The binder covered a surface of dTDP-4-dehydrorhamnose 3,5-epimerase, from Pseudomonadota, formed by the strands and loops near the enzyme's N terminus and by a neighbouring strand from further along the chain. This surface offered exposed backbone for hydrogen bonding, several charged side chains and scattered hydrophobic patches. All structures and outcomes described here are computational predictions, and none was measured in a laboratory.

The target sequence was: MRFQATRLQDVKLITLEPVIDERGYFARTFCVHEFAAAGLATAFVQGSVSRTLQAGTLRGMHFQRAPHEEVKLIRCLAGAIYDVLIDIRSTSPTYMQWEAYRLSAGDGLQLYVPHGFAHGFQVLAPETEVSYLMTEFYSAGASDGIRYDDPAFNISWPLPVTEISAKDVGWPDFSGKAPVTR

The starting minibinder, of 91 residues, was: GRTHWLRLILDPLDKPNEYDLTITYFDPDTKKTREVKLKIKAKATPLPKNNKKGVPNDEVEVTLTFTDNGKTFPIPSTLYQGAGALVRATD

Modelled complex:
Amino acid sequence: MRFQATRLQDVKLITLEPVIDERGYFARTFCVHEFAAAGLATAFVQGSVSRTLQAGTLRGMHFQRAPHEEVKLIRCLAGAIYDVLIDIRSTSPTYMQWEAYRLSAGDGLQLYVPHGFAHGFQVLAPETEVSYLMTEFYSAGASDGIRYDDPAFNISWPLPVTEISAKDVGWPDFSGKAPVTR
Amino acid sequence: GRTHWLRLILDPLDKPNEYDLTITYFDPDTKKTREVKLKIKAKATPLPKNNKKGVPNDEVEVTLTFTDNGKTFPIPSTLYQGAGALVRATD
């Protein structure tokens, strides 16, 4: 895999390195040795898939508070997403900065989300599927968020929001608070 | 023509809007993996962001035709500079 730094500290855009033959290709999407050599987390303990029917649906912005922060590995399996990361680590050189990435099915791209980032995405195509690997289990008591339209960030979304959960429209305005790191 | 999986890698050069494009594919006639390197000019479109610092991963539209080993491939793709993509192309 090829690991590329981004404008956000510790975020990686990952390109697969397939072995290609007459049948198609075979590519590793995760390898403990390659991730460790790149200085990335390796202890992914939970995997999930989301399937979203309607383009313009927005999920996020999500994070878990300390000590339940998760690293995520994100891949689009069907359709396409506009994925946004916000750095909420108060000691980071990129604190309160965000950047957006387009991920599409079959593009050979993955997004590595360090702990201490808020993560969300807007679905760009009907019937979109997203794969997640996470280094932490879901913890309802630690689940927290930032609203997609929070004036502290002014995130540019490519489509009108067509569907969003009551929870995700209900996040309070960001107060500059960072998750407490243990 | 036949459809191939291409791995595209786009590396920025010192001059703005200049890149090395590395193309990797399997040639079914020779049964070998081929790697082709091209120098291209293309315009980068900044990613939506609220910062200007750090390593840029701006989107680059790559639309070209290349010929290798008697095969011609159209490549319509959007790539991140410093990263790449997998695409399908028919010769």
């Amino acid at each position: 895999m090829r690991f590329q730094a981004t404008r956000l500290q510790d975020v990686k855009l990952i390109t697969l390195e397939p072995v290609i033959d007459e049948r198609g290709y075979f590519a590793r999407t995760f390898c403990v040795h390659e991730f460790a050599a790149a200085g990335l987390a390796t202890a992914f303990v939970q995997g999930s898939v989301s399937r979203t029917l309607q383009a313009g649906t927005l999920r996020g912005m999500h994070f878990q508070r300390a000590p339940h922060e998760e690293v995520k590995l994100i891949r689009c399996l069907a359709g396409a997403i506009y994925d946004v990361l916000i750095d909420i680590r108060s000691t980071s050189p990129t604190y309160m900065q965000w950047e957006a990435y387009r991920l599409s099915a079959g593009d050979g791209l993955q997004l590595y989300v360090p702990h201490g980032f808020a993560h969300g995405f807007q679905v760009l195509a009907p019937e979109t599927e997203v794969s997640y690997l996470m280094t932490e289990f879901y913890s309802a008591g630690a689940s927290d968020g930032i609203r997609y339209d929070d004036p502290a960030f002014n995130i540019s979304w490519p489509l009108p929001v067509t569907e969003i959960s009551a929870k995700d429209v209900g996040w309070p305005d960001f107060s500059g608070k960072a998750p407490v790191t243990r | 023509g036949r459809t191939h999986w291409l791995r595209l890698i786009l590396d920025p050069l010192d001059k703005p809007n200049e890149y090395d494009l590395t193309i990797t594919y399997f040639d079914p006639d020779t049964k070998k993996t081929r790697e082709v390197k091209l120098k291209i000019k293309a315009k980068a479109t900044p990613l939506p962001k609220n910062n200007k610092k750090g390593v840029p991963n701006d989107e680059v539209e790559v639309t070209l035709t290349f010929t290798d080993n008697g095969k011609t491939f159209p490549i319509p793709s959007t790539l991140y500079q410093g990263a790449g993509a997998l695409v399908r192309a028919t010769d």

Three parts of the binder met this surface. W5, R7 and F26, on its first two strands, lay against the target loop from E17 to Y25. A long binder loop, including residues 47 to 58, ran along target M96 to Y101 and passed the target's own R7. The binder's fifth strand, including Y80 to L86, crossed target R2, L13 and T15. Each trial mutated the working design, meaning the best variant up to that point, and was judged against it.

Carrying K49S, the binder of trial 1 formed a predicted interaction stronger than that of the starting design. The loop lysine had rested against target E99 but also against target R7, bringing two positive charges together. Serine kept the E99 contact and hydrogen-bonded to the backbone of target W98. Relief of repulsion and the new bond probably outweighed the loss of a salt bridge between binder R7 and target E17. This variant became the working design.

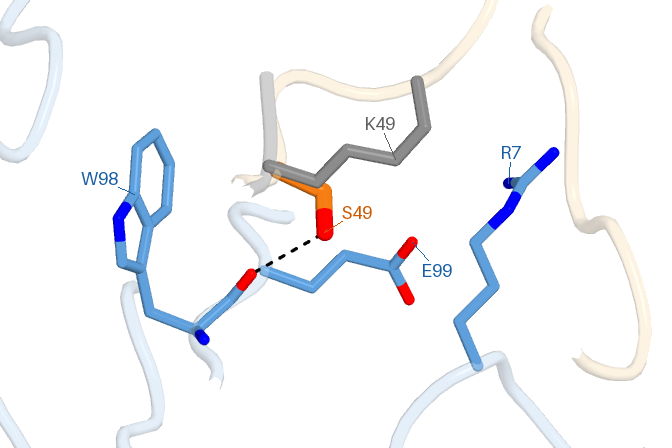
K49S is shown with the old side chain in gray, the new one in orange, and target R7, W98 and E99 in blue. Throughout, dashed lines are the polar contacts of just the one model drawn; the text follows the consensus of the predictions, so the two can differ.

Under R7Q and G54P, in trial 2, the interaction was predicted to be essentially unaffected. On the first strand, glutamine kept the arginine's contact with target P18 and added a hydrogen bond to the backbone of target L16. In the loop, glycine had only grazed target R7, and proline found no lasting partner. Neither mutation was retained from this trial.

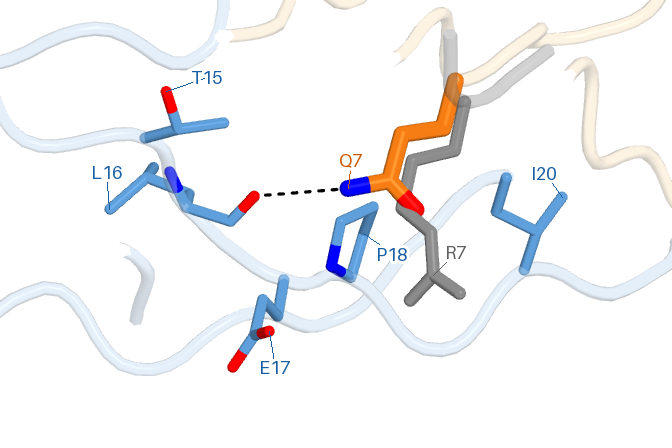
Binder R7Q is shown with target T15, L16, E17, P18 and I20.

The predicted consequence of S49K and A85D, in trial 3, was greatly weakened binding. The restored lysine returned to target R7 and gave up the bond to W98, while the aspartate on the fifth strand sat near target D107. The binder shifted, and its P48 lost a backbone hydrogen bond to target A100. Like charges at both sites may have contributed, although A85D was not tested alone.

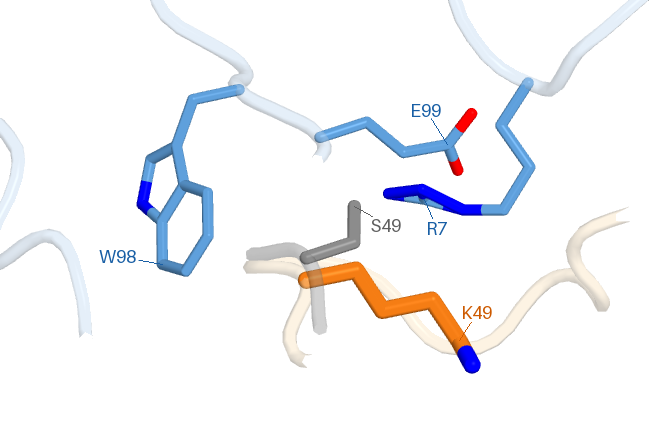
S49K is shown with target R7, W98 and E99.

With the working design as the baseline, T24I, E59Q and A83G raised the computed affinity in trial 4. On the fifth strand, alanine had brushed target Q4, L13 and T15, whereas glycine made a backbone hydrogen bond to Q4, perhaps because losing the methyl group allowed a closer approach. Binder residue 24 remained marginal to target I20, and Q59 gave up a salt bridge with target R102. Binder R7 also regained its bridge to target E17. No single mutation could be credited, and all three were carried forward.

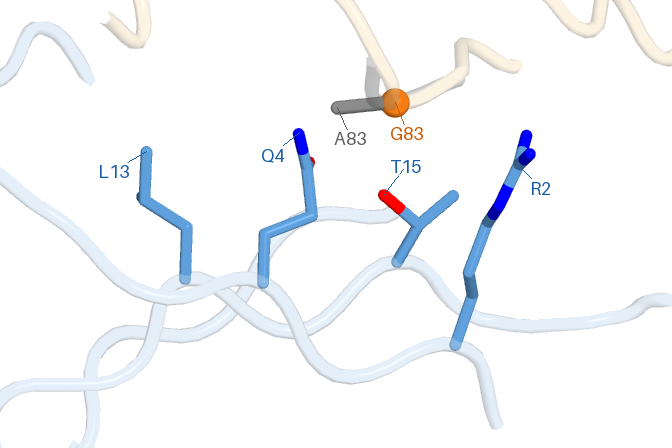
A83G is shown with target R2, Q4, L13 and T15.

With G54P and V55G in place, in trial 5, the target was predicted to be engaged better than by the working design. Valine's contact with target A5 disappeared, and both new residues only skimmed target R7. Their neighbour P56, however, settled against target T6 and R7 and formed a backbone hydrogen bond to Q4. A rigid proline followed by a flexible glycine may have reshaped the loop to seat it there. Both mutations entered the working design.

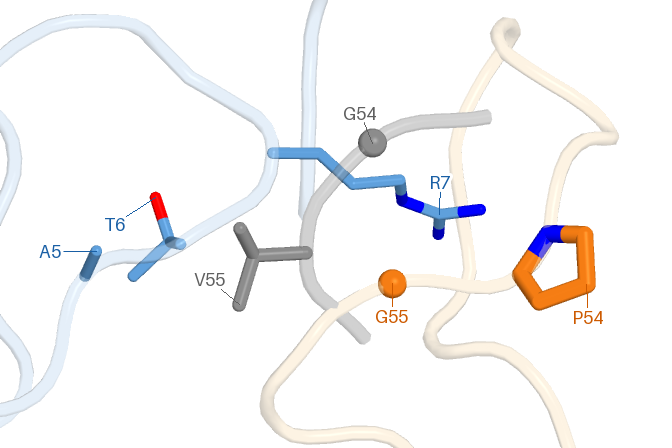
V55G and G54P are shown with target A5, T6 and R7.

Carrying R7L, the binder of trial 6 roughly matched the working design in predicted binding. Leucine preserved the contact with target P18 but could not replace the salt bridge to E17. That bridge apparently added little, as is common for ion pairs that compete with water. The working design kept its arginine.

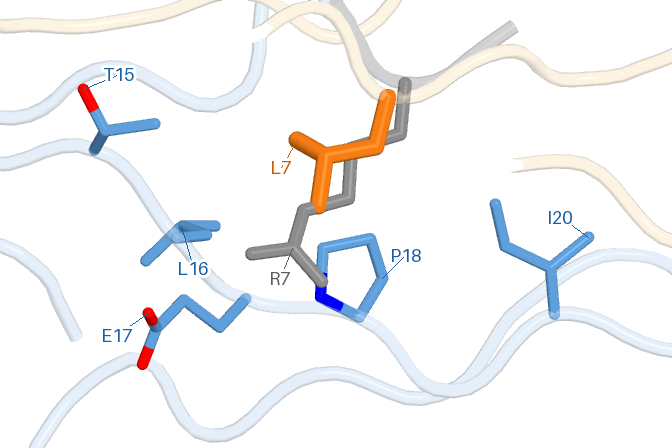
Binder R7L is shown with target T15, L16, E17, P18 and I20.

Under R7H, S49E and K52I, in trial 7, the modelled interaction was strongly disfavoured. Histidine, like leucine, kept target P18 and lost E17. Glutamate traded the serine's bond to target W98 for a backbone bond with A100 and a salt bridge with R102, and isoleucine lodged against target R7, L8, Q97 and E99. Meanwhile binder L47 lost its hold on target R7, E99 and Y101. Since binder position 7 had tolerated other residues, the rearranged loop was the likelier cause.

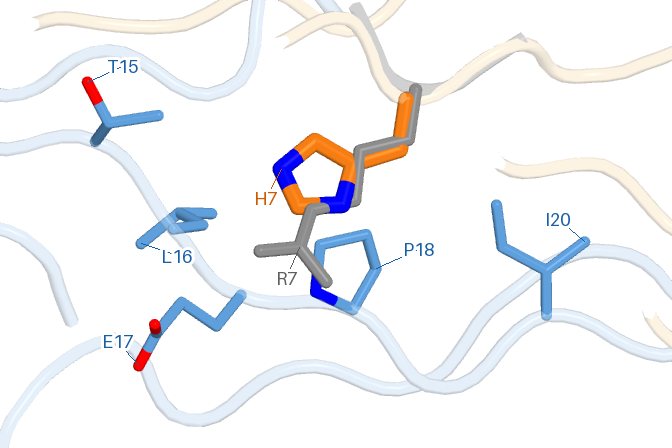
Binder R7H is shown with target T15, L16, E17, P18 and I20.

The consequence of G83T, in trial 8, was weaker predicted binding. Threonine pressed against target Q4 and L13, where glycine had made little contact, but binder P56 and Q81 lost their backbone hydrogen bonds to Q4, and binder N57 also parted from it. The branched side chain seemed to gain its contacts at its neighbours' expense.

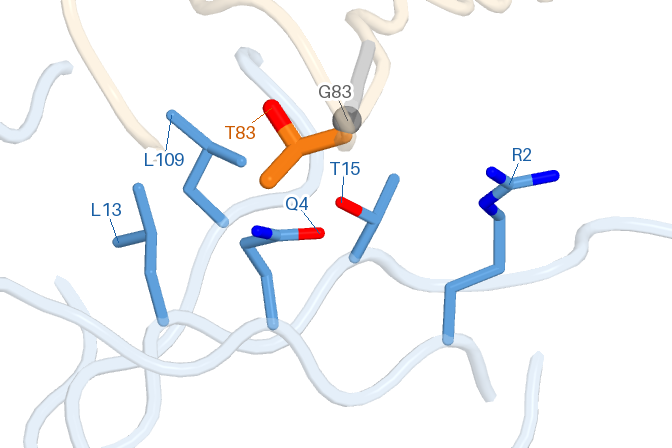
G83T is shown with target R2, Q4, L13, T15 and L109.

Relative to the working design, G55Y lowered the expected affinity in trial 9. Unlike glycine, tyrosine spread across target A5, T6 and R7 and hydrogen-bonded to the T6 backbone. Yet binder P56 lost its contact with T6 and its bond to target Q4, both acquired in trial 5. This suggested that glycine's value lay in the loop shape it permitted.

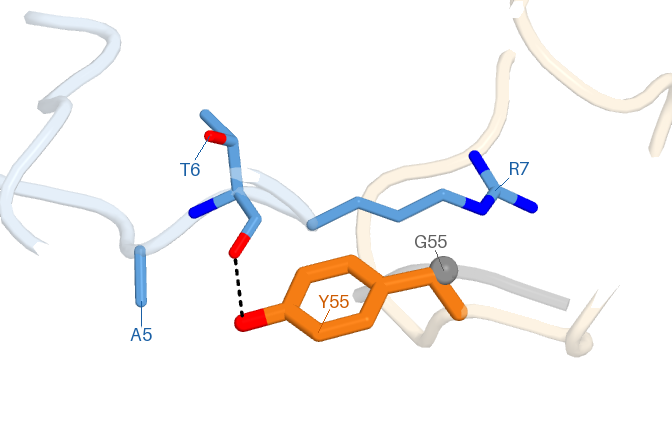
G55Y is shown with target A5, T6 and R7.

With N50S and G82A in place, in trial 10, predicted engagement was worse than with the working design. The loop asparagine had hydrogen-bonded to the backbones of target M96 and W98, while the shorter serine held only W98, and binder N51 let go of target Q97. On the fifth strand, alanine lost the glycine's backbone bond to target R2. This trial alone could not apportion the cost.

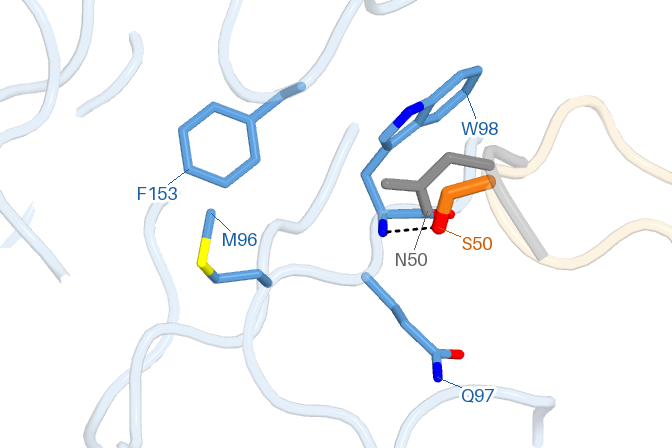
N50S is shown with target M96, Q97, W98 and F153.

Carrying G82A and G83H, the binder of trial 11 formed a weaker modelled interaction than the working design. Alanine met target L13 and made a backbone bond to T15 in place of the one to R2, while histidine made only glancing contact with target R2 and Q4. Binder P56 and N57 lost contacts with Q4. The added side chains apparently changed how the strand lay and unsettled the adjacent loop.

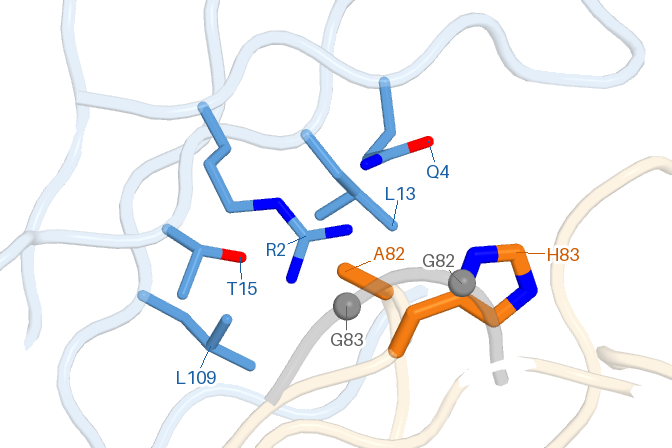
G82A and G83H are shown with target R2, Q4, L13, T15 and L109, with the old binder overlaid on the new pose.

Under K31V, K53R and G55L, in trial 12, the interaction was predicted to be disfavoured. Valine removed only a faint contact between the third strand and target E22, and arginine kept the lysine's backbone bond to target R7. Leucine leaned on that same target residue, while binder P56 came away from it and from T6. The resemblance to G55Y pointed to bulk at position 55, without isolating it.

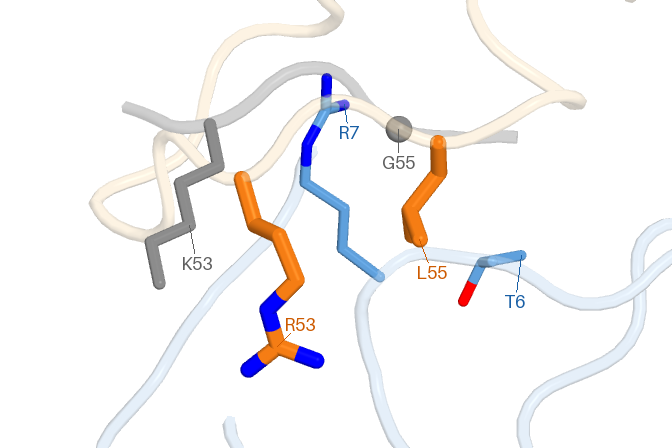
K53R and G55L are shown with target T6 and R7.

The computed consequence of N50G and N57L, in trial 13, was weakened binding. Glycine retained only a backbone pairing with target W98, abandoning M96 and Q97. Leucine occupied the asparagine's place against target Q4, T6 and L13, but lacked an amide to bond with the A5 backbone. Both loop mutations removed polar links to the target's main chain, and either could have mattered.

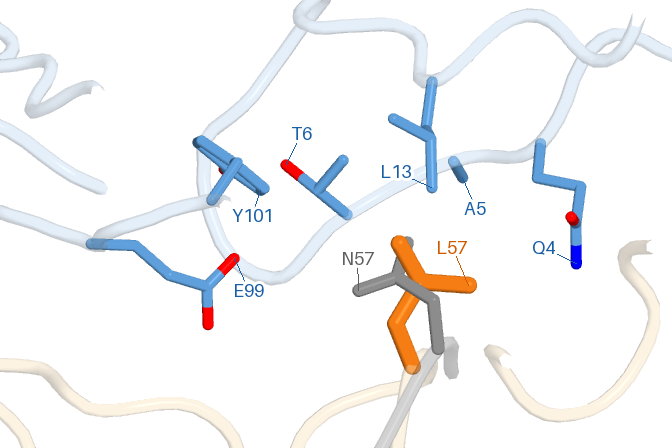
N57L is shown with target Q4, A5, T6, L13, E99 and Y101.

Against the baseline of the working design, G83Y reduced predicted affinity in trial 14. Tyrosine made fuller contact than glycine with target R2 and Q4, including a backbone bond to Q4. However, binder Y80 lost target L13, L109 and its bond to the R102 backbone, which passed to binder Q81. As with threonine, making room for a side chain appeared to disturb the surrounding interface.

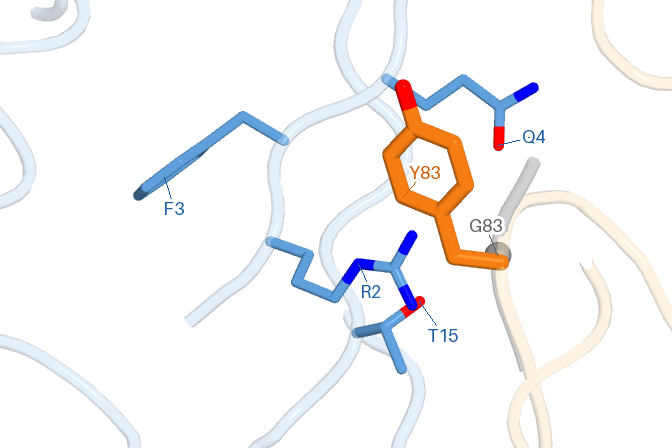
G83Y is shown with target R2, F3, Q4 and T15.

With W5I, L47V and G83E in place, in trial 15, modelled engagement was far worse than with the working design. Tryptophan had covered target I20, G24 and Y25, whereas isoleucine scarcely reached I20. Valine kept target E99 but lost the leucine's contact with Y101 and its backbone bond to target R7. Glutamate added bulk at position 83 without gaining a firm partner. Disturbing all three parts of the interface together may explain the size of the loss.

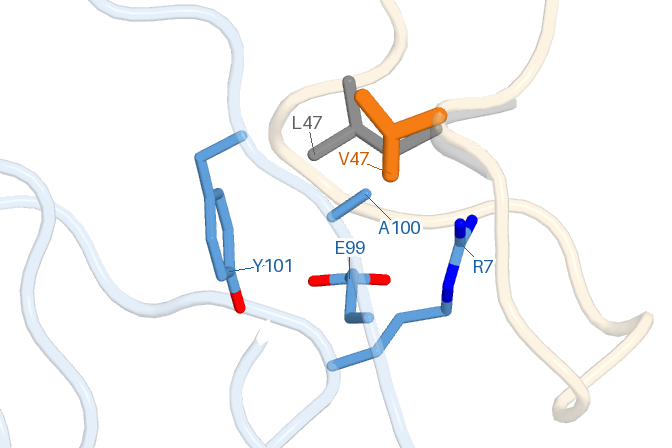
L47V is shown with target R7, E99, A100 and Y101.

Carrying P28F and Y80I, the binder of trial 16 was predicted to bind about as well as the working design. Phenylalanine reached target E22 from a loop position where proline had made no consistent contact. Isoleucine surrendered the tyrosine's contacts with target L13, L109 and R102, but binder Q81 took over the bond to the R102 backbone. Gains and losses may have cancelled, and neither mutation was kept.

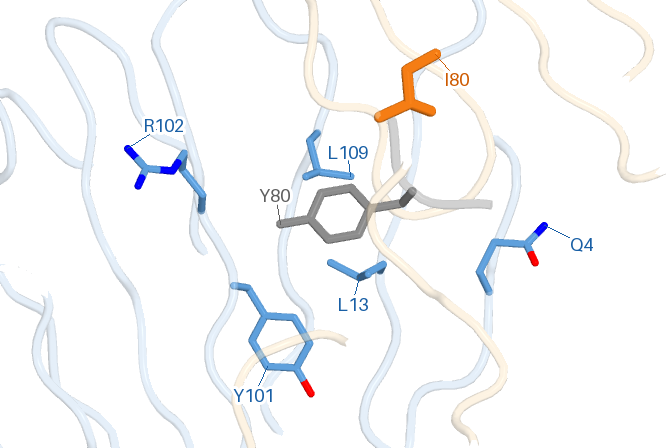
Y80I is shown with target Q4, L13, Y101, R102 and L109.

Under N50G, N51K and Y80F, in trial 17, the computed interaction was disfavoured. Glycine again held only the backbone of target W98. Lysine stayed against target Q97 but lost the hydrogen bonds that N51 had made to it and to target R7. Phenylalanine disengaged from the target, with binder Q81 stepping in as before. Because a similar loss at position 80 had been tolerated, the missing loop asparagines were the more plausible cause.

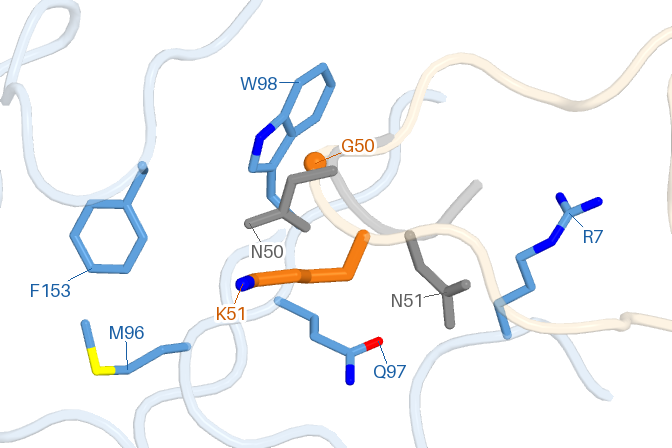
N50G and N51K are shown with target R7, M96, Q97, W98 and F153.

The predicted consequence of K31M and N50S, in trial 18, was broadly preserved binding. Methionine, like lysine, lay at the fringe of target E22. Serine again held target W98 without M96, and binder N51 again released target Q97. Tolerance of these losses suggested that G82A had been the more costly mutation in trial 10. The working design remained unchanged.

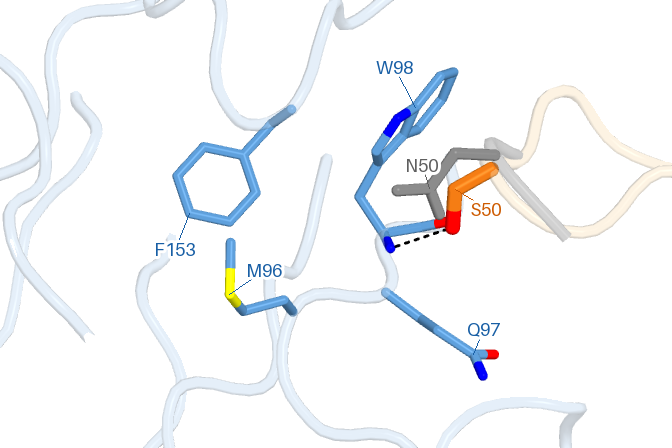
N50S is shown with target M96, Q97, W98 and F153.

The best design overall was that of trial 5, which combined T24I, K49S, G54P, V55G, E59Q and A83G. Its predicted binding was far better than that of the start, and its interface was modelled with confidence.

Its sequence was: GRTHWLRLILDPLDKPNEYDLTIIYFDPDTKKTREVKLKIKAKATPLPSNNKKPGPNDQVEVTLTFTDNGKTFPIPSTLYQGGGALVRATD

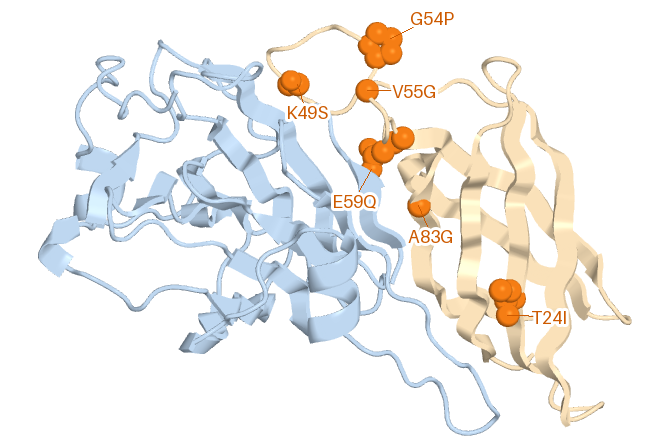
The final complex is shown with the target in pale blue, the binder in pale orange and the side chains that differ from the start as orange spheres.

Taken together, the predictions favoured a binder that hydrogen-bonded to the target's exposed backbone and lay close to its N-terminal strand. Along target M96 to Y101, this meant nonpolar L47 and P48, a small neutral serine at 49, and polar side chains at 50 and 51, with serine a tolerable substitute for N50 in one pairing. Near target R2 to R7, it meant P56 and N57, supported by glycine at 55, 83 and probably 82. Binder W5, F26 and L86 supplied hydrophobic cover for target P18 to Y25, and binder D11 paired with target R2, although none of these was tested individually. Binder position 7 was permissive, and positions 31 and 80 appeared so in combination with other mutations.

The predictions argued against lysine at binder position 49, beside target R7, and against bulky side chains at 55 or 83. Less directly, they discouraged acidic residues at binder positions 49 and 85, glycine at 50, loss of the amides at 51 and 57, and smaller residues at 5 and 47. On this surface, a larger side chain often gained contacts of its own while displacing those of its neighbours, and predicted binding suffered.